The surface that the binder covered on this DUF192 domain-containing protein consisted of a short, arginine-rich helix and neighbouring loops bearing aromatic and aliphatic side chains. The binder was a nanobody, numbered here sequentially along its chain rather than by an antibody scheme. All structures and binding changes were computed, and none was measured.

Target sequence: MAQWRNGNGMLTVSDAREGQGPRAPETPEAPAIPLRIAATYRTRSRGLLGQDGIDGALLITPCGSVHTFGMRFTIDVAYVDRKFNVIAVRTMKPGRLGLPRLRARHVIESEAGAMESWGLRPGTRVSIVQEETDRVR

Starting nanobody: EVQLVESGGGLVQAGGSLRLFCAASGFTISGYFMAWLRQAPGKRREWVALIADEEERQYADSVKDRFTISRDNAKNTVSLQMNSLKPEDTAIYFCARLNARAPELWGQGTQVTVSS

In silico complex, binder last:
């Protein structure tokens, strides 16, 4: 079973491409969304605390539920199972406690509205590619 | 075994003060984000205060400037100093250890009742 490390990567949403129909003949891969990866206790627990926004998304793994206490902005939260299927998506204002989801193994967070623009919704599948280095800027 | 046990609750007059304690056993609190939550009758459990690893503290707007969360690593406890108490602060108060973005370990809770 793969071990995740803190670092950066790219997120791709398969249903967004399928839901939009065929693309041009030079079928490009679905757009890659910049992704930060939180895989240690401290980074998973901090999440986006203390930040005013995020470019792209944050993967928190392992993770099965979310709170937004102490957050400075509204986020979209996707709950993702072991096979990287999106189980549920919720918009959460700061100061909220989300319900646990037994099937969730991962959580993806973004600015509110971003997941809709990516076509990330319940029933979609996501793909994650972690960069070889875990340098963080 | 891993446990959290709250204490210090009770009956207090409005305007009064109380200090709650949360004793941890089976793990060292200094390595964790810790929080207090509360649940009033007929209401959902809500956040009260959070203490993060680097002395960062967060408070619900309703308790800001009245409540203080603290950590005592030598005694392995988290505390909540509650001043200027109001009837609206009446609730069962729970201590929690956080894992990732959620409470993972809860105490049984301690009742705080504020009379007018």
């Amino acid at each position: 079973m793969a071990q995740w490390r803190n670092g950066n990567g790219m997120l791709t949403v398969s249903d967004a491409r399928e839901g939009q129909g065929p693309r041009a003949p030079e079928t490009p891969e679905a757009p890659a969304i910049p992704l930060r990866i939180a895989a240690t206790y401290r980074t998973r627990s901090r999440g986006l605390l203390g930040q005013d926004g995020i470019d792209g998304a944050l993967l928190i793994t392992p993770c099965g539920s979310v709170h937004t206490f102490g957050m400075r902005f509204t986020i979209d939260v996707a709950y993702v199972d072991r096979k990287f299927n999106v189980i549920a998506v919720r918009t959460m204002k700061p100061g909220r406690l989300g319900l646990p989801r037994l099937r969730a193994r991962h959580v993806i967070e973004s600015e509110a509205g971003a997941m809709e623009s990516w076509g990330l919704r319940p029933g979609t599948r996501v793909s994650i590619v972690q960069e070889e280095t875990d340098r963080v800027r | 075994e891993v446990q959290l046990v709250e204490s210090g609750g009770g009956l207090v007059q409005a305007g009064g003060s109380l200090r709650l304690f949360c004793a941890a056993s089976g793990f060292t609190i200094s390595g964790y984000f810790m929080a207090w939550l509360r649940q009033a009758p007929g209401k959902r459990r809500e956040w009260v205060a959070l203490i993060a690893d680097e002395e960062e503290r967060q408070y619900a707007d309703s308790v800001k400037d009245r409540f203080t969360i603290s950590r005592d690593n030598a005694k392995n406890t988290v505390s909540l100093q509650m001043n200027s108490l109001k009837p609206e602060d009446t609730a069962i108060y729970f201590c929690a250890r956080l894992n990732a973005r959620a409470p993972e370990l809860w105490g049984q809770g301690t009742q705080v009742t504020v009379s007018s």

At the start, the nanobody's CDR1 lay against the target helix around Y41, while CDR2 offered acidic side chains to target R42 and R46. CDR3 ran from the helix along the target loop at C63 to H67, and framework W47 touched target H67, F69 and L97. Each round altered the parent, meaning the best nanobody so far.

In round 1, the F33L/E54D variant was predicted to lose a great deal of strength against the parent. In CDR1, F33 had rested on target S45 and R46, with a backbone hydrogen bond to target Y41, whereas E54 in CDR2 only grazed target R46. The variant could not be placed reliably. F33 was the likelier cause, though the pairing left that open.

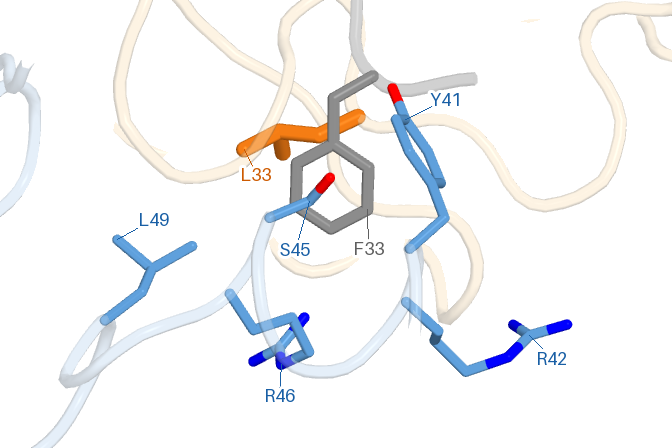
F33L beside target Y41, S45 and R46, with the old side chain gray, the new one orange and target residues blue. Each close-up shows one of several predicted models, with close polar atoms joined by dashes; the text counts only contacts that most of the models share.

When E104P was introduced in round 2, the modelled complex was about as tight as before. The CDR3 glutamate had no consistent partner, while the proline reached target L97. The pose also shifted, and binder W47 left target H67 and L97 for G70, so gains may have been offset by losses. The parent stayed.

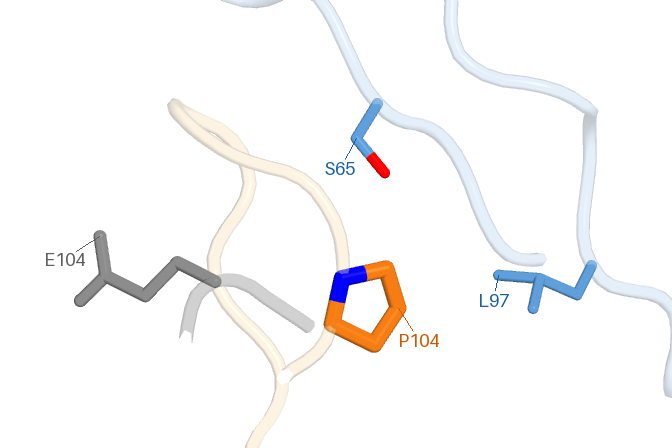
E104P with target S65 and L97.

Per the model, binding after Y32G/F33Q in round 3 moved downward. This removed two adjacent CDR1 rings from the target helix, including Y32, which had leaned on target Y41. No dependable pose emerged, and the two changes could not be judged separately.

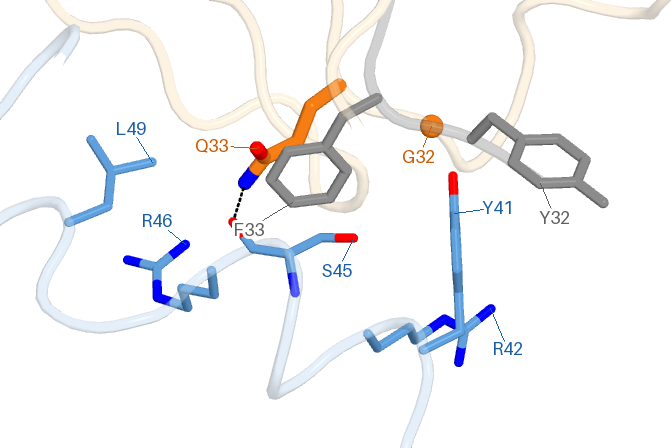
Y32G/F33Q near target Y41, R42, S45 and R46.

Round 4 evaluated L50T, which neither helped nor hurt predicted binding and was not kept. The smaller, more polar threonine gave up this CDR2 position's contact with target F69. Binder L37 picked up the same ring, which may have compensated.

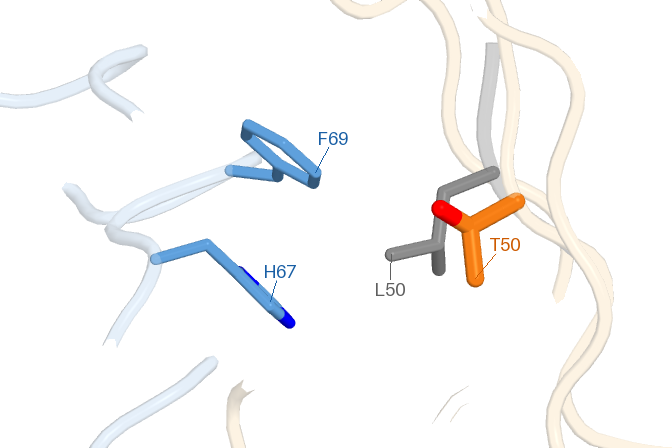
L50T with target H67 and F69.

With F33R introduced in round 5, the computed affinity fell sharply, and the binder had no clear placement. This change stood alone, so position 33 itself mattered. A positive side chain was plausibly a poor substitute for a ring lying against the target's positive R46.

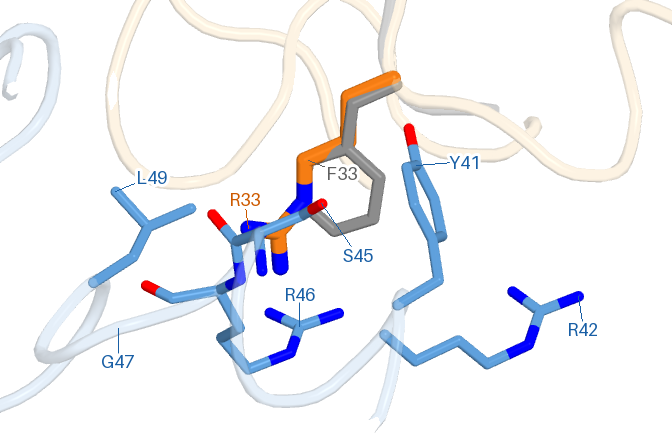
F33R laid onto the parent's pose, near target R42, S45 and R46.

In round 6, the R101S variant was predicted to keep roughly the parent's strength. The CDR3 arginine had touched target G47, I60, C63, V66 and H67 and formed a salt bridge with target E109. Serine retained only the V66 contact and the backbone-to-backbone hydrogen bond with H67. The long side chain apparently contributed less than its many contacts suggested, but the parent was unchanged.

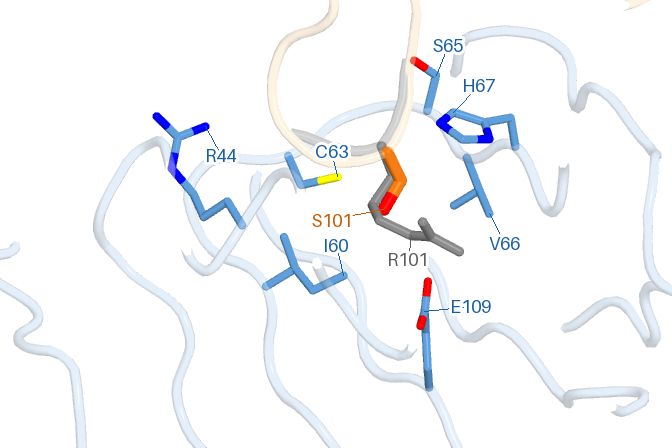
R101S among target I60, C63, V66, H67 and E109.

When G31D/N99D was introduced in round 7, the predicted complex was tighter, and this variant became the parent. In CDR3, N99's hydrogen bond to target R44 became a salt bridge from D99, and binder D53 gained another with target R46. Position 31 in CDR1 only brushed the target before and after. Extra negative charge probably suited the basic helix, although neither change was tested alone.

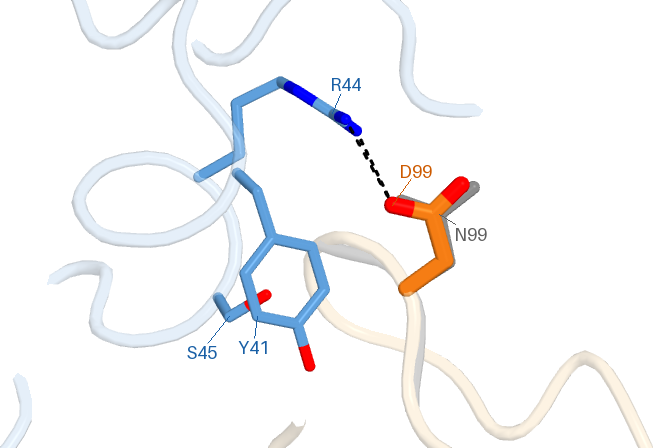
N99D with target Y41, R44 and S45.

Per the model, binding after D31V/Y32N in round 8 moved neither up nor down to any real degree, so the parent stood. V31 remained at the fringe, while N32 still lay against target Y41 and added a hydrogen bond to it. In this combination, neither the acid at 31 nor the ring at 32 seemed essential.

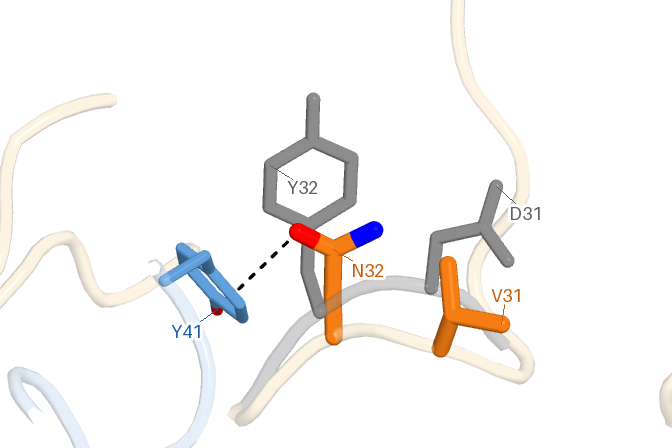
D31V/Y32N beside target Y41.

Round 9 evaluated A100P, which made little difference to computed binding and was set aside. The CDR3 alanine had touched target R44 and C63, whereas proline lay against target Y41, R44 and S45, keeping the backbone hydrogen bond to S45. However, the salt bridges from binder D53 to target R46 and binder D99 to target R44 disappeared, perhaps cancelling the benefit.

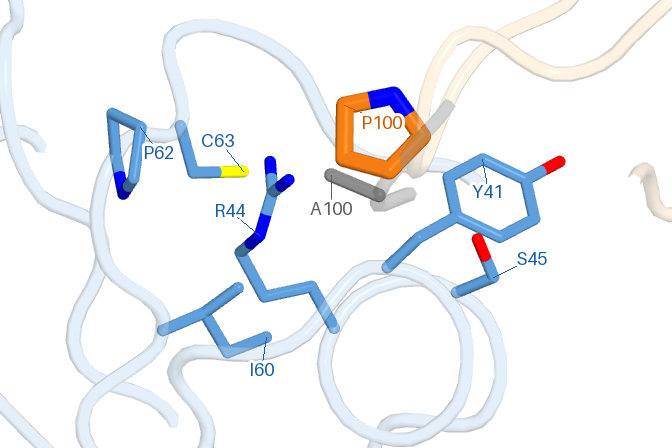
A100P with target Y41, R44, S45 and C63.

With F33Q/E56Q introduced in round 10, the predicted affinity fell steeply. Besides replacing the CDR1 ring, this neutralized a CDR2 glutamate that had paired with target R46 and touched target L49. No trustworthy pose remained to show which loss mattered.

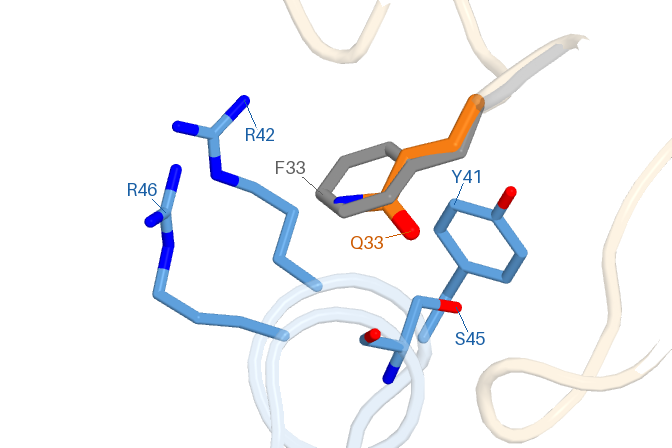
F33Q laid onto the parent's pose, near target Y41, R42, S45 and R46.

In round 11, the variant with F33Q alone was predicted to lose much of the parent's strength. It too lacked a settled pose. Glutamine, flexible and polar, presumably could not replace a flat ring against target S45 and R46. Because this change sufficed for a large loss, round 10 revealed little about binder E56.

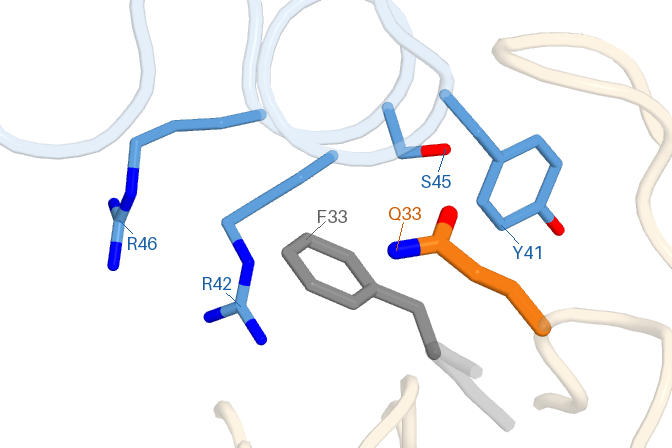
F33Q with target Y41, R42, S45 and R46.

When F33E/Q58W was introduced in round 12, the modelled complex was far weaker, with no reliable arrangement. Q58 in CDR2 had touched target L49, F69 and G70, but tryptophan could not be assessed there with F33 also gone. Placing an acid near the target's arginines did not rescue this variant.

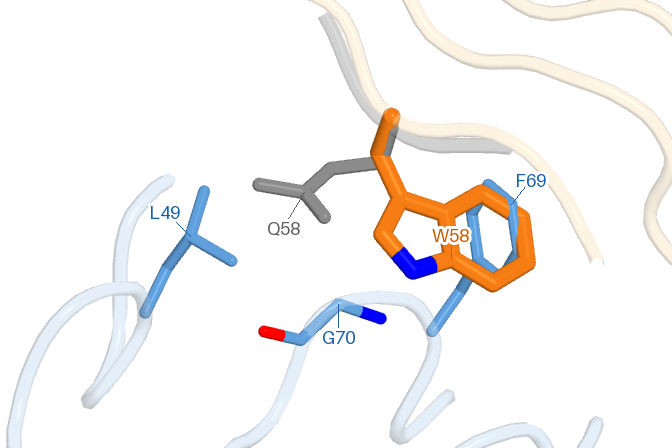
Q58W laid onto the parent's pose, near target L49, F69 and G70.

Per the model, binding after F33G in round 13 moved far downward, again without a convincing pose. Glycine introduced neither charge nor bulk, and its backbone could in principle still bond to target Y41. The simplest reading of the changes at 33 was that the ring itself was needed.

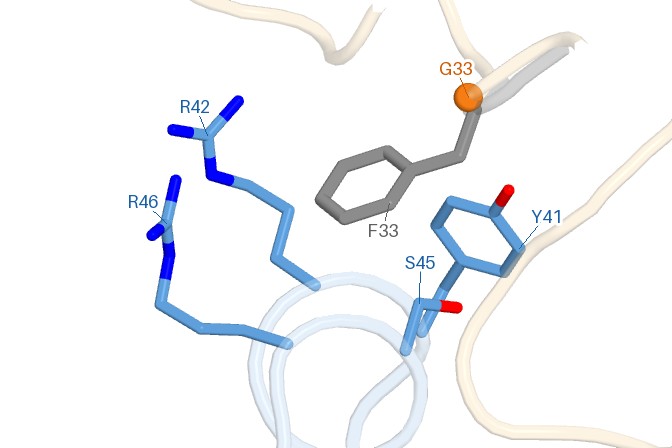
F33G laid onto the parent's pose, near target Y41, R42, S45 and R46.

Round 14 evaluated Q58F, which helped predicted binding and was carried forward. Phenylalanine kept the contacts with target L49 and G70 but lost that with target F69. The gain therefore did not come from more partners. More likely, a nonpolar ring was easier to bury against leucine and glycine than a polar amide had been.

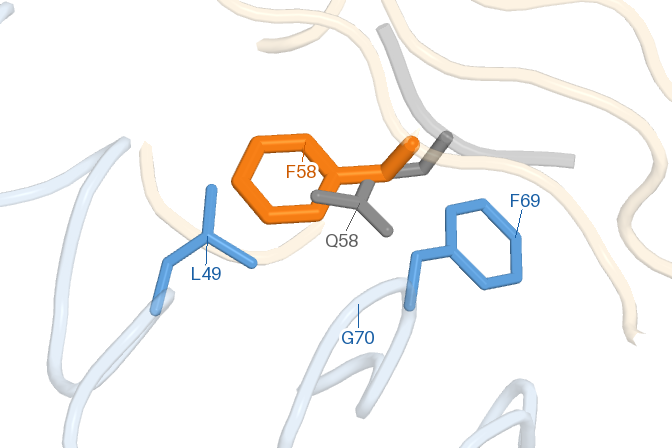
Q58F with target L49, F69 and G70.

With E104P introduced in round 15, the computed affinity rose, giving a new parent. As in round 2, proline reached target L97 where glutamate had no stable contact. This time binder L50 also met target L49, binder L98 met target F69, and binder A100 traded its backbone hydrogen bond to target S45 for one to target G64. The intervening changes may have let CDR3 settle differently.

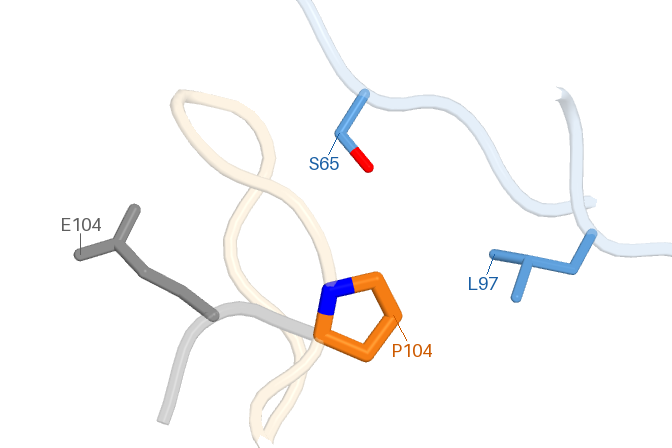
E104P beside target S65 and L97.

In round 16, the A100P variant was predicted to gain strength over the parent, and replaced it. Alanine had been resting on target R44, and proline extended that contact to target Y41, S45 and C63 while preserving backbone hydrogen bonds to target G64 and S65. Binder A35 also reached target F69. Unlike in round 9, no salt bridge was lost, and the rigid ring perhaps suited the loop's new position.

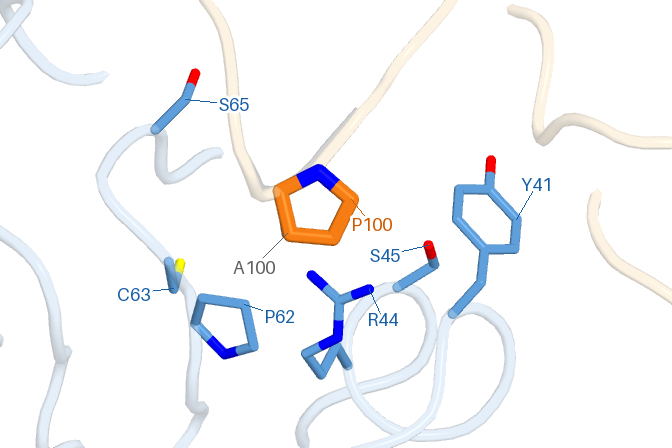
A100P among target Y41, R44, S45, C63 and S65.

When F33Y/L98M was introduced in round 17, the predicted complex was weaker, and the parent was retained. Y33 held its place on target S45 and R46 and its backbone bond to Y41, but no longer packed against Y41. In CDR3, M98 reproduced the leucine's contacts, including target H67 and F69. Elsewhere, binder D53 lost its salt bridge to target R46, and binder R44 came close to the like-charged target R96. Either change could have been responsible.

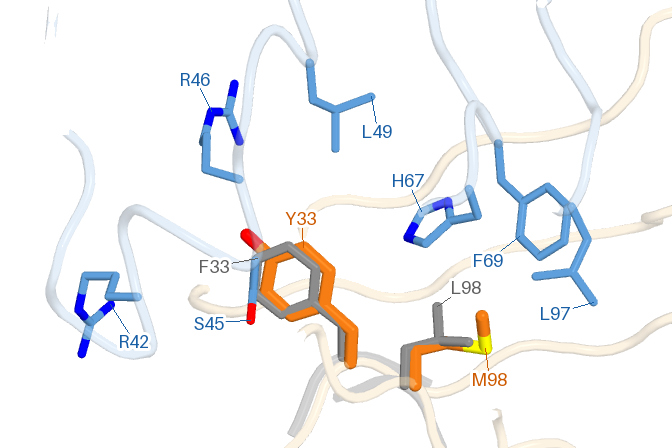
F33Y/L98M with target S45, R46, H67 and F69.

The best design overall came from round 16 and carried G31D/Q58F/N99D/A100P/E104P. It was predicted to bind far better than the starting nanobody, with a confidently modelled interface.

Final nanobody: EVQLVESGGGLVQAGGSLRLFCAASGFTISDYFMAWLRQAPGKRREWVALIADEEERFYADSVKDRFTISRDNAKNTVSLQMNSLKPEDTAIYFCARLDPRAPPLWGQGTQVTVSS

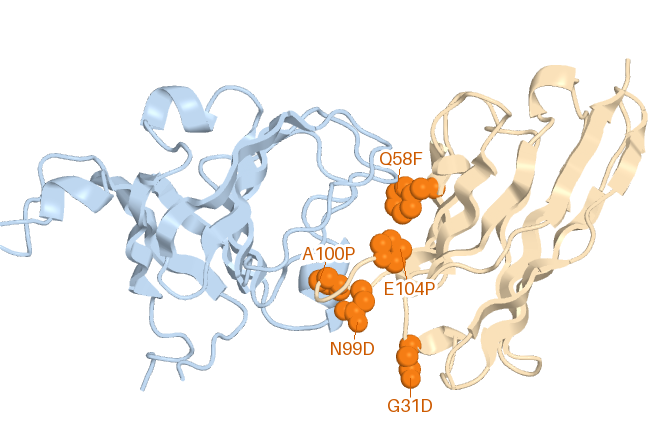
The whole final complex, with the target pale blue, the binder pale orange and side chains that differ from the start as orange spheres.

Taken together, the predictions favored keeping phenylalanine at binder position 33, against Y41, S45 and R46 of the target helix. Every variant that replaced it fared worse, and only the one with tyrosine retained a clear pose. Acidic residues around this helix also appeared suitable, with binder D53 and E56 pairing with target arginines. The G31D/N99D pair helped in the model, although D99's salt bridge was not among the final contacts.

On the target loops, the predictions favored nonpolar side chains: binder F58 on target L49 and G70, binder P104 on target L97, and binder L37, W47 and L98 around target F69. Proline at binder position 100 bridged the helix and the loop at target G64 and S65. Both prolines helped only on later parents, so a neutral change could be worth revisiting. Binder positions 31, 32, 50 and 101 tolerated the particular substitutions noted above. The main thing to avoid was a small, aliphatic, polar or charged replacement for the ring at binder position 33.